# An antibody Fv against the ferrous iron transporter FeoA-like domain-containing protein

Target sequence: MKTQNITQAFPLAMASQGEWVKIDRVVGGKNLFKRLIAMGLIEETELQVLQRQKGNGIVVARGETRLALGIGMANKIMVVPIEEN

Starting Fv, numbered sequentially along each chain: VH: DVQLQESGPSLVKPSQTLSLTCSVTGDLIAEYENSWIRKFPGNRLEYMGFVDYDGSTGYNPSLKSRISITRDTSKNQYYLDLNSVTTEDTATYYCANIKGRYWGQGTLVTVSA VL: DIVLTQSPATLSVTPGNSVSLSCRASQSVDLFLHWYQQKSHESPRLLIKYAKFLSSGIPSRFSGSGSGTDFTLSINSVETEDFGMYFCQQDDDLPPTFGGGTKLEIK

In silico complex, binder last:
Amino acid sequence: MKTQNITQAFPLAMASQGEWVKIDRVVGGKNLFKRLIAMGLIEETELQVLQRQKGNGIVVARGETRLALGIGMANKIMVVPIEEN
Amino acid sequence: DVQLQESGPSLVKPSQTLSLTCSVTGDLIAEYENSWIRKFPGNRLEYMGFVDYDGSTGYNPSLKSRISITRDTSKNQYYLDLNSVTTEDTATYYCANIKGRYWGQGTLVTVSA
Amino acid sequence: DIVLTQSPATLSVTPGNSVSLSCRASQSVDLFLHWYQQKSHESPRLLIKYAKFLSSGIPSRFSGSGSGTDFTLSINSVETEDFGMYFCQQDDDLPPTFGGGTKLEIK
Repeated sequence: MKTQNITQAFPLAMASQGEWVKIDRVVGGKNLFKRLIAMGLIEETELQVLQRQKGNGIVVARGETRLALGIGMANKIMVVPIEEN
Repeated sequence: DVQLQESGPSLVKPSQTLSLTCSVTGDLIAEYENSWIRKFPGNRLEYMGFVDYDGSTGYNPSLKSRISITRDTSKNQYYLDLNSVTTEDTATYYCANIKGRYWGQGTLVTVSA
Repeated sequence: DIVLTQSPATLSVTPGNSVSLSCRASQSVDLFLHWYQQKSHESPRLLIKYAKFLSSGIPSRFSGSGSGTDFTLSINSVETEDFGMYFCQQDDDLPPTFGGGTKLEIK
């Protein structure tokens, strides 16, 4: 098994399709954070990357909810990898 | 999982500096915000301040000239120094991180002559 | 500083009944309101983040609602393990501040 420093966060935009991640923090201003809170994308939220959209977007699952995120937003959501549920 | 443990003296004399250490295991302190909170007798909680992942700090204005929060990332520890204490600083001191997701057990510090 | 006023100060309840705890902010804190539980001799435990989102490992009988200045923590069918202090906390404006707490006790 590969050893990984699970405390090192990386942008959600860089997560691989199928990968399970947990939100570590959000980088950006309060207005962005308010939008993310409204989508349920806050610290410790677990997501699965469902697909990487053509162009610059990403689709994630939060539980049974599917969320489409533009690349700008996905670059500001810092995540760490987690084990599949 | 992340674990936090406060350490330091339980008794401090007025006018001295209260110094506490938070030792963190299970994650690196350089990755997230690390904070100090205290609870006074009578169940009043006060946010004291933080040191963030980039080393920047923020302090409660009520404590400004008296408080310093520092860290040593090589030891995975962060510290509270509170200068010129009075009996009104008697409280249980907690370290916490990840916006309150993880807390230490708390340490009672009594300021008394 | 933003003042958070919690009511009631003490709430007596028979296990199995439901309760609601109030937190009112002196100015809008949007959704930046969090709820903590603290039992005797324990550290605070984060229950609800951003007014309405359950923290990891928190039972679904806890729920939060509100925005702006008026917030509610609800406990559906209180269990004996739920007795203790409950605090709201805001971090919309510096410094972060806590409410005075509500003591939930057995009737």

All structures and binding effects were predicted by computation, not measured.

## Heavy Y32R

Introduced into the binder, heavy Y32R gave an improved predicted affinity. The CDR-H1 tyrosine had made no lasting contact, whereas arginine formed a salt bridge with target D24. That attraction apparently outweighed the nearby like charge of target R25. The variant became the incumbent, the best design so far.

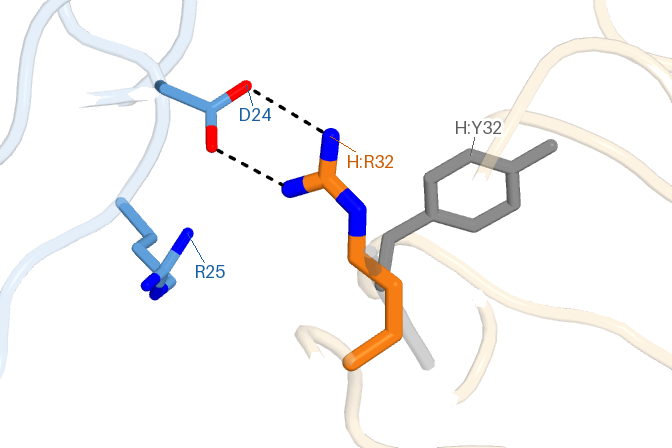
Heavy Y32R beside target D24 and R25, with the old side chain gray, the new one orange and target residues blue. Dashes in these pictures mark polar contacts in a single prediction; a bond that most other predictions lack is treated as absent in the text.

## Light D30W and D92E

When light D30W and D92E were introduced, the modelled complex was tighter. In CDR-L1, light W30 traded a salt bridge with target K34 for packing against K34 and I37, whose hydrocarbon portions suit an indole ring. In CDR-L3, light E92 kept the salt bridge and backbone hydrogen bond to target K30. Neither swap could be credited alone, and both were carried forward.

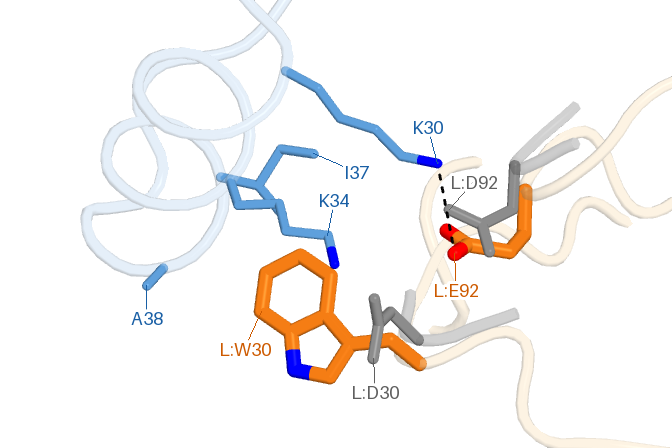
Light D30W and D92E with target K30, K34, I37 and A38.

## Heavy E31Y and R101K, light D93N

Once heavy E31Y, heavy R101K and light D93N were made, the binder was expected to grip the target more tightly than the incumbent. Heavy Y31 stayed against target R25, giving up a salt bridge there but hydrogen-bonding to target Q8. In CDR-H3, heavy K101 only grazed target E44, formerly the arginine's salt-bridge partner, while light S56 gained a hydrogen bond to that glutamate. Light position 93 made no stable contact either way. All three swaps were kept, their contributions unresolved.

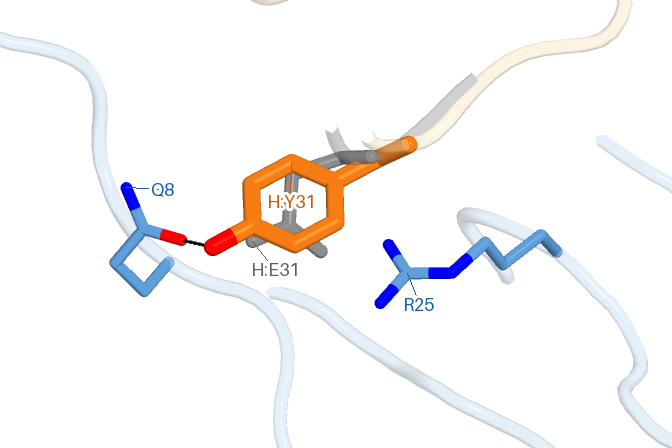
Heavy E31Y with target Q8 and R25.

## Light F32Y

Carrying light F32Y, the binder was impaired in predicted binding relative to the incumbent. The CDR-L1 ring still met target F33, K34 and I37 but left K30, and light E92 lost its backbone hydrogen bond to that lysine. The added hydroxyl probably disturbed a close fit against the helix. Phenylalanine stayed.

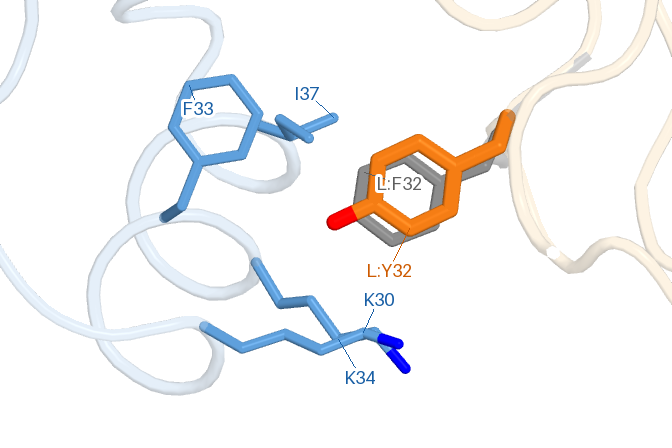
Light F32Y with target K30, F33, K34 and I37.

## Heavy K101H, light K49Y

In computed binding, the variant with heavy K101H and light K49Y was greatly impaired. At light framework position 49, tyrosine preserved the contact with target I42 and the hydrogen bond to the E43 backbone, but forfeited the salt bridge to E44. Heavy H101 settled against target E43 and E44, while heavy K99 left E43 and heavy R32 lost a hydrogen bond to the target D24 backbone. Removing positive charges beside an acidic patch was a plausible cause. Neither swap was kept.

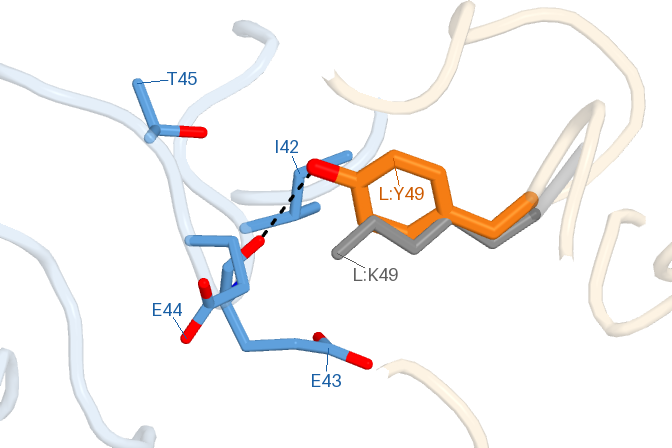
Light K49Y with target I42, E43, E44 and T45.

## Heavy R32Y

Introduced into the incumbent, the reversion heavy R32Y compromised predicted affinity. Tyrosine now lay against target D24 and R25 and hydrogen-bonded to D24, but the salt bridge was gone. Light L31 and S56 also lost their respective contacts with target I37 and E44. A neutral donor seemed a poor substitute for a charge pair, and arginine remained.

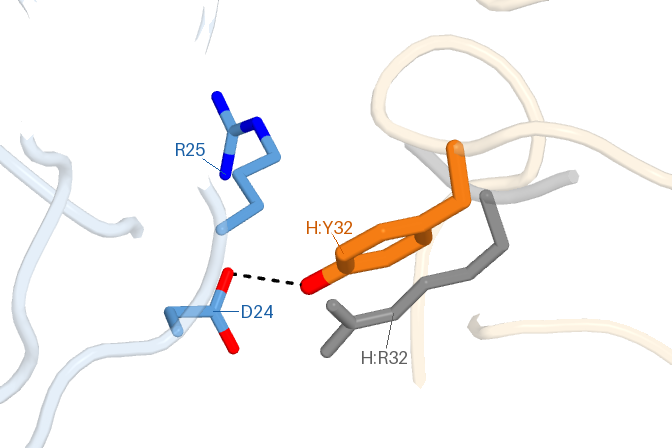
Heavy R32Y with target D24 and R25.

## Light Y50E

When light Y50E was introduced, the modelled complex was far weaker. The CDR-L2 tyrosine had nestled among target F33, I37, I42 and E43, hydrogen-bonding to the last. Glutamate reached only target I37, which light L31 no longer touched. The swap probably left a nonpolar patch uncovered and brought negative charge near target E43. It was discarded.

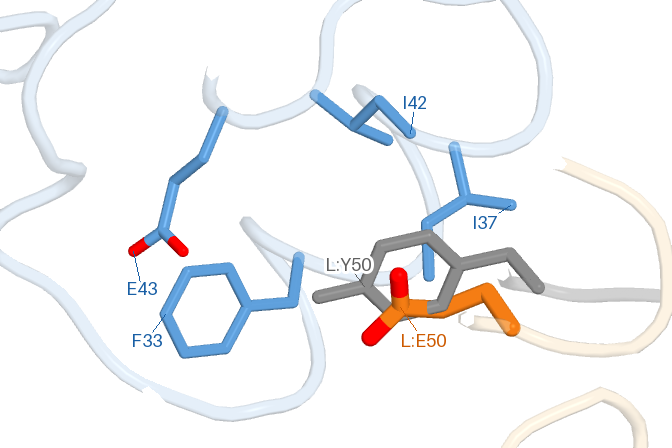
Light Y50E with target F33, I37, I42 and E43.

## Light L31V and Y50H

Once light L31V and Y50H were made, the predicted grip was much looser than the incumbent's. Both original residues had leaned on target I37, with the tyrosine also covering F33, I42 and E43. The variant could not be placed reliably, so poorer coverage by smaller side chains remained a conjecture. The incumbent stood.

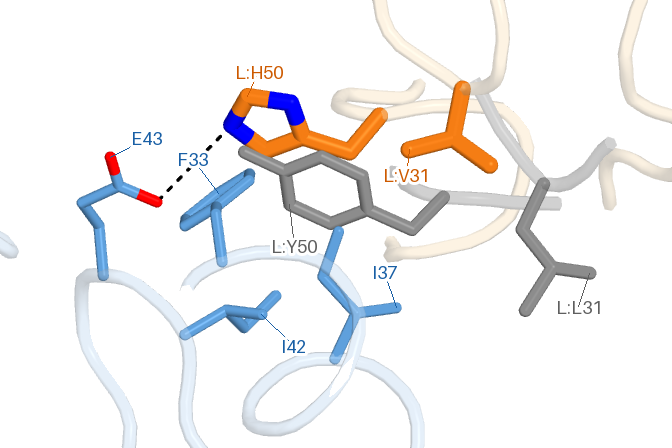
Light Y50H and L31V with target F33, I37, I42 and E43.

## Heavy D27L, light W30V

Carrying heavy D27L and light W30V, the binder fell far below the incumbent in computed binding. Heavy D27 in CDR-H1 had merely brushed target I6, whereas light W30 had covered target K34 and I37. Losing the broad ring was a likely cost, but the swaps came together and no trustworthy bound arrangement emerged. Both were dropped.

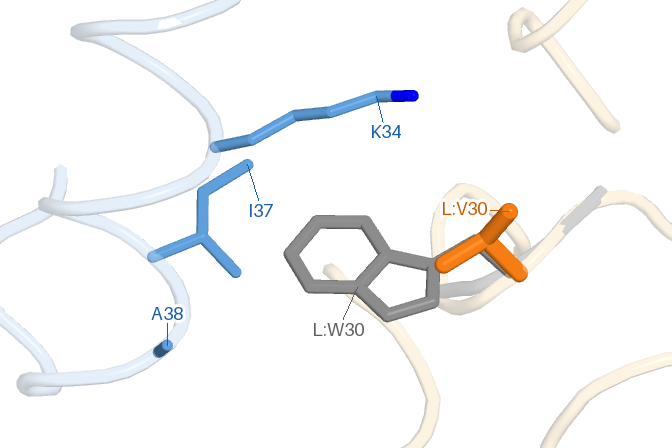
Light W30V, laid onto the earlier design's pose, with target K34, I37 and A38.

## Heavy Y31D and R32L, light F32I

In predicted binding, the variant with heavy Y31D, heavy R32L and light F32I was severely impaired. Heavy D31 lost the hydrogen bond to target Q8 and only skimmed N5 and R25, while heavy L32 let go of target D24. Light I32 retained just a glancing contact with target I37, and the binder shifted position. Both chains appeared to have lost footholds at once. The incumbent was retained.

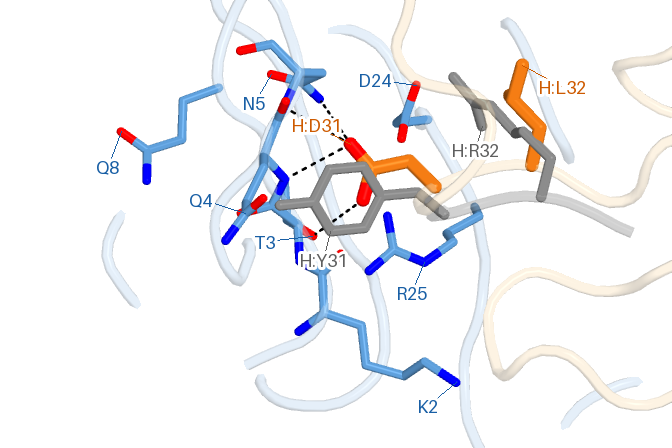
Heavy Y31D and R32L with target residues including N5, Q8, D24 and R25.

## Light E92F

Introduced into the binder, light E92F gave a sharply reduced computed affinity. Phenylalanine kept the backbone hydrogen bond to target K30 and rested against K30 and K34, but the incumbent's glutamate had formed salt bridges with those lysines. Heavy K99 also parted from target E43. Packing apparently could not replace charge pairing here, and glutamate stayed.

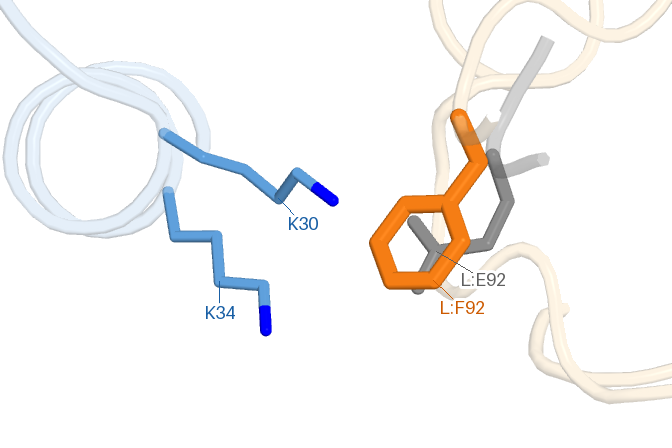
Light E92F with target K30 and K34.

## Light F32W and F53L

When light F32W and F53L were introduced, the complex was predicted to be much weaker. Light F32 had fitted along target K30, F33, K34 and I37, and light F53 in CDR-L2 had covered the target loop at G40 and I42. Tryptophan may have been too bulky or leucine too small, but there was no dependable structure to decide. Neither swap was adopted.

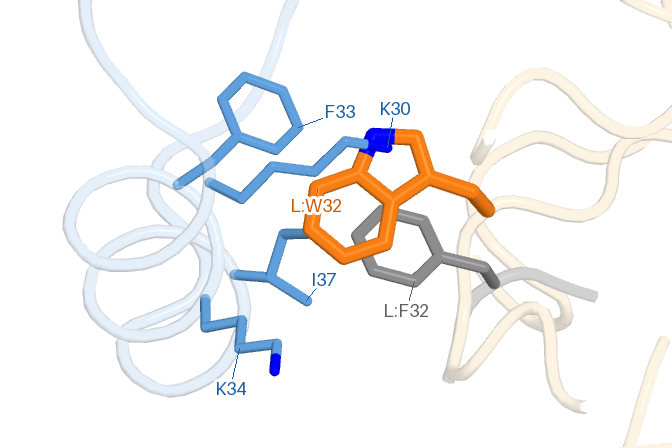
Light F32W with target K30, F33, K34 and I37.

## Heavy G26D

Once heavy G26D was made, the binder was expected to grip about as tightly as the incumbent. The CDR-H1 glycine had lightly touched target Q4 and I6, and aspartate only grazed I6. This peripheral site seemed to contribute little with either residue. Glycine was retained.

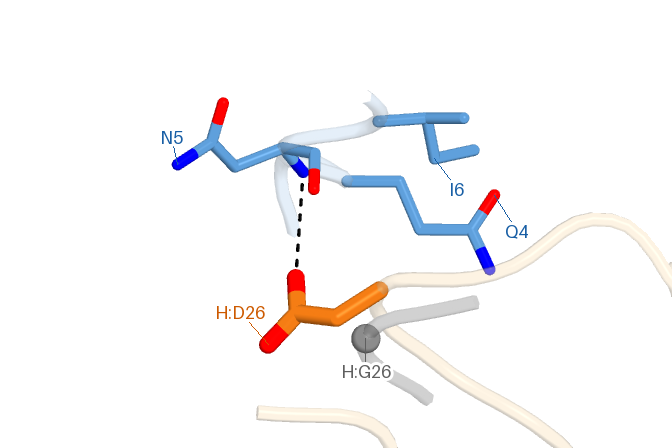
Heavy G26D with target Q4, N5 and I6.

## Heavy Y31R, light Y50L and E92I

Carrying heavy Y31R with light Y50L and E92I, the binder was greatly impaired in predicted binding relative to the incumbent. The swaps removed the heavy ring beside target Q8 and R25, the light ring over target F33, I37 and I42, and the charge partner of target K30 and K34. With no credible bound structure, the contacts could not show which loss mattered. The incumbent remained.

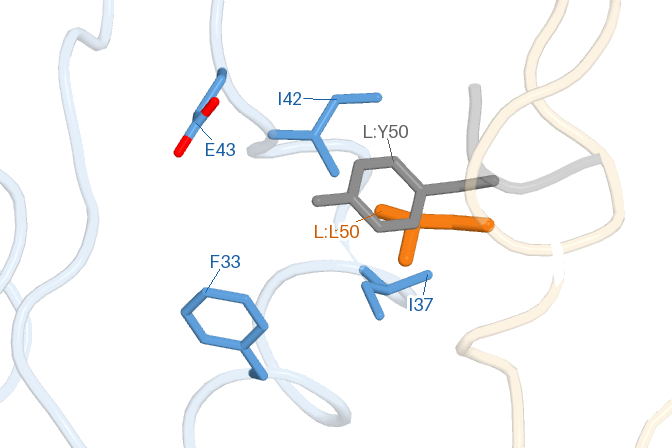
Light Y50L with target F33, I37, I42 and E43.

## Heavy I29V, Y31N and D52N

In modelled binding, the variant with heavy I29V, Y31N and D52N was essentially unchanged. Heavy positions 29 (CDR-H1) and 52 (CDR-H2) made no persistent contact before or after. Heavy N31 stayed against target R25 without the hydrogen bond to Q8, while heavy S74 gained a backbone-to-backbone hydrogen bond with target M1. The lost bond was perhaps dispensable, or offset by the new one. The swaps were not carried forward.

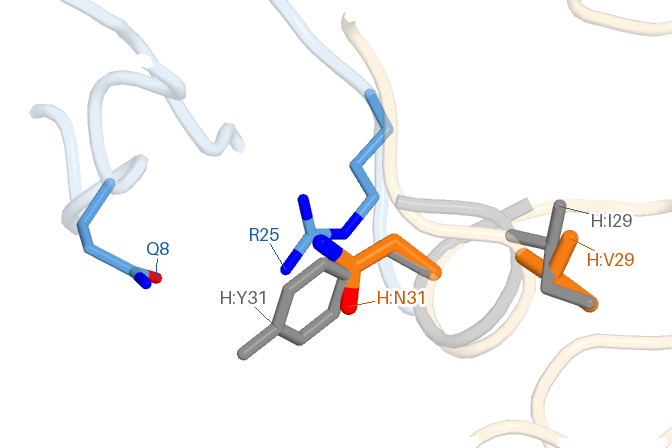
Heavy Y31N and I29V with target Q8 and R25.

## Heavy L28M

Introduced into the binder, heavy L28M left predicted affinity about the same. Methionine rested against target I6 as the CDR-H1 leucine had, suggesting that either similarly sized nonpolar side chain served. Leucine stayed.

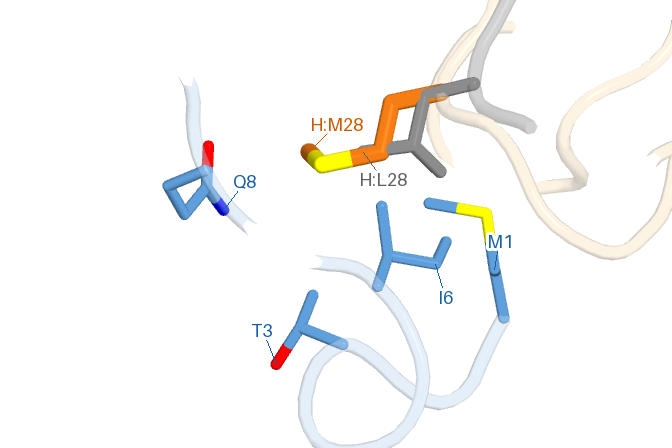
Heavy L28M with target M1, T3, I6 and Q8.

## The resulting design and the target's preferences

The best design combined heavy E31Y, Y32R and R101K with light D30W, D92E and D93N. It was predicted to bind far better than the starting Fv, through an interface modelled with moderate confidence.

Final sequence: VH: DVQLQESGPSLVKPSQTLSLTCSVTGDLIAYRENSWIRKFPGNRLEYMGFVDYDGSTGYNPSLKSRISITRDTSKNQYYLDLNSVTTEDTATYYCANIKGKYWGQGTLVTVSA VL: DIVLTQSPATLSVTPGNSVSLSCRASQSVWLFLHWYQQKSHESPRLLIKYAKFLSSGIPSRFSGSGSGTDFTLSINSVETEDFGMYFCQQDENLPPTFGGGTKLEIK

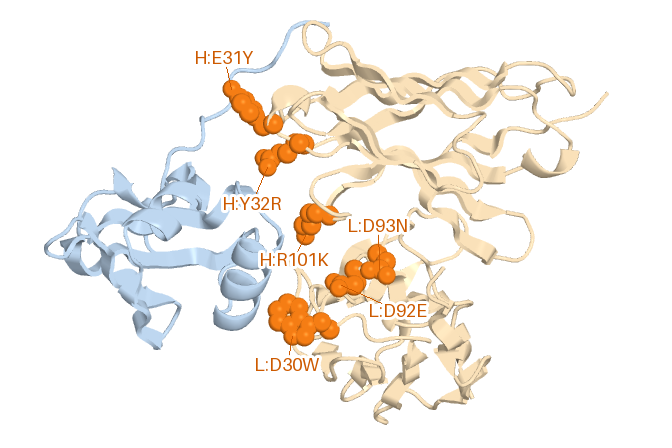
The whole final complex, with the target pale blue, the binder pale orange and side chains that differ from the start as orange spheres.

The predictions favored an aromatic light-chain surface over target F33, I37 and I42. The clearest cases were light F32, where even an added hydroxyl was costly, and light Y50, which combined packing with a hydrogen bond to target E43. Light W30, L31 and F53 completed this nonpolar cover, although they were changed only alongside other positions.

Around that core, the predictions favored complementary charges: heavy R32 at target D24, light E92 at target K30 and K34, and probably light K49 at target E44. Heavy positions 26 and 28 tolerated the swaps tried, as did heavy 29, 31 and 52 in one combination. The changes to avoid were shrinking or enlarging the central rings, putting an acid at light 50, and trading those flanking salt bridges for neutral packing.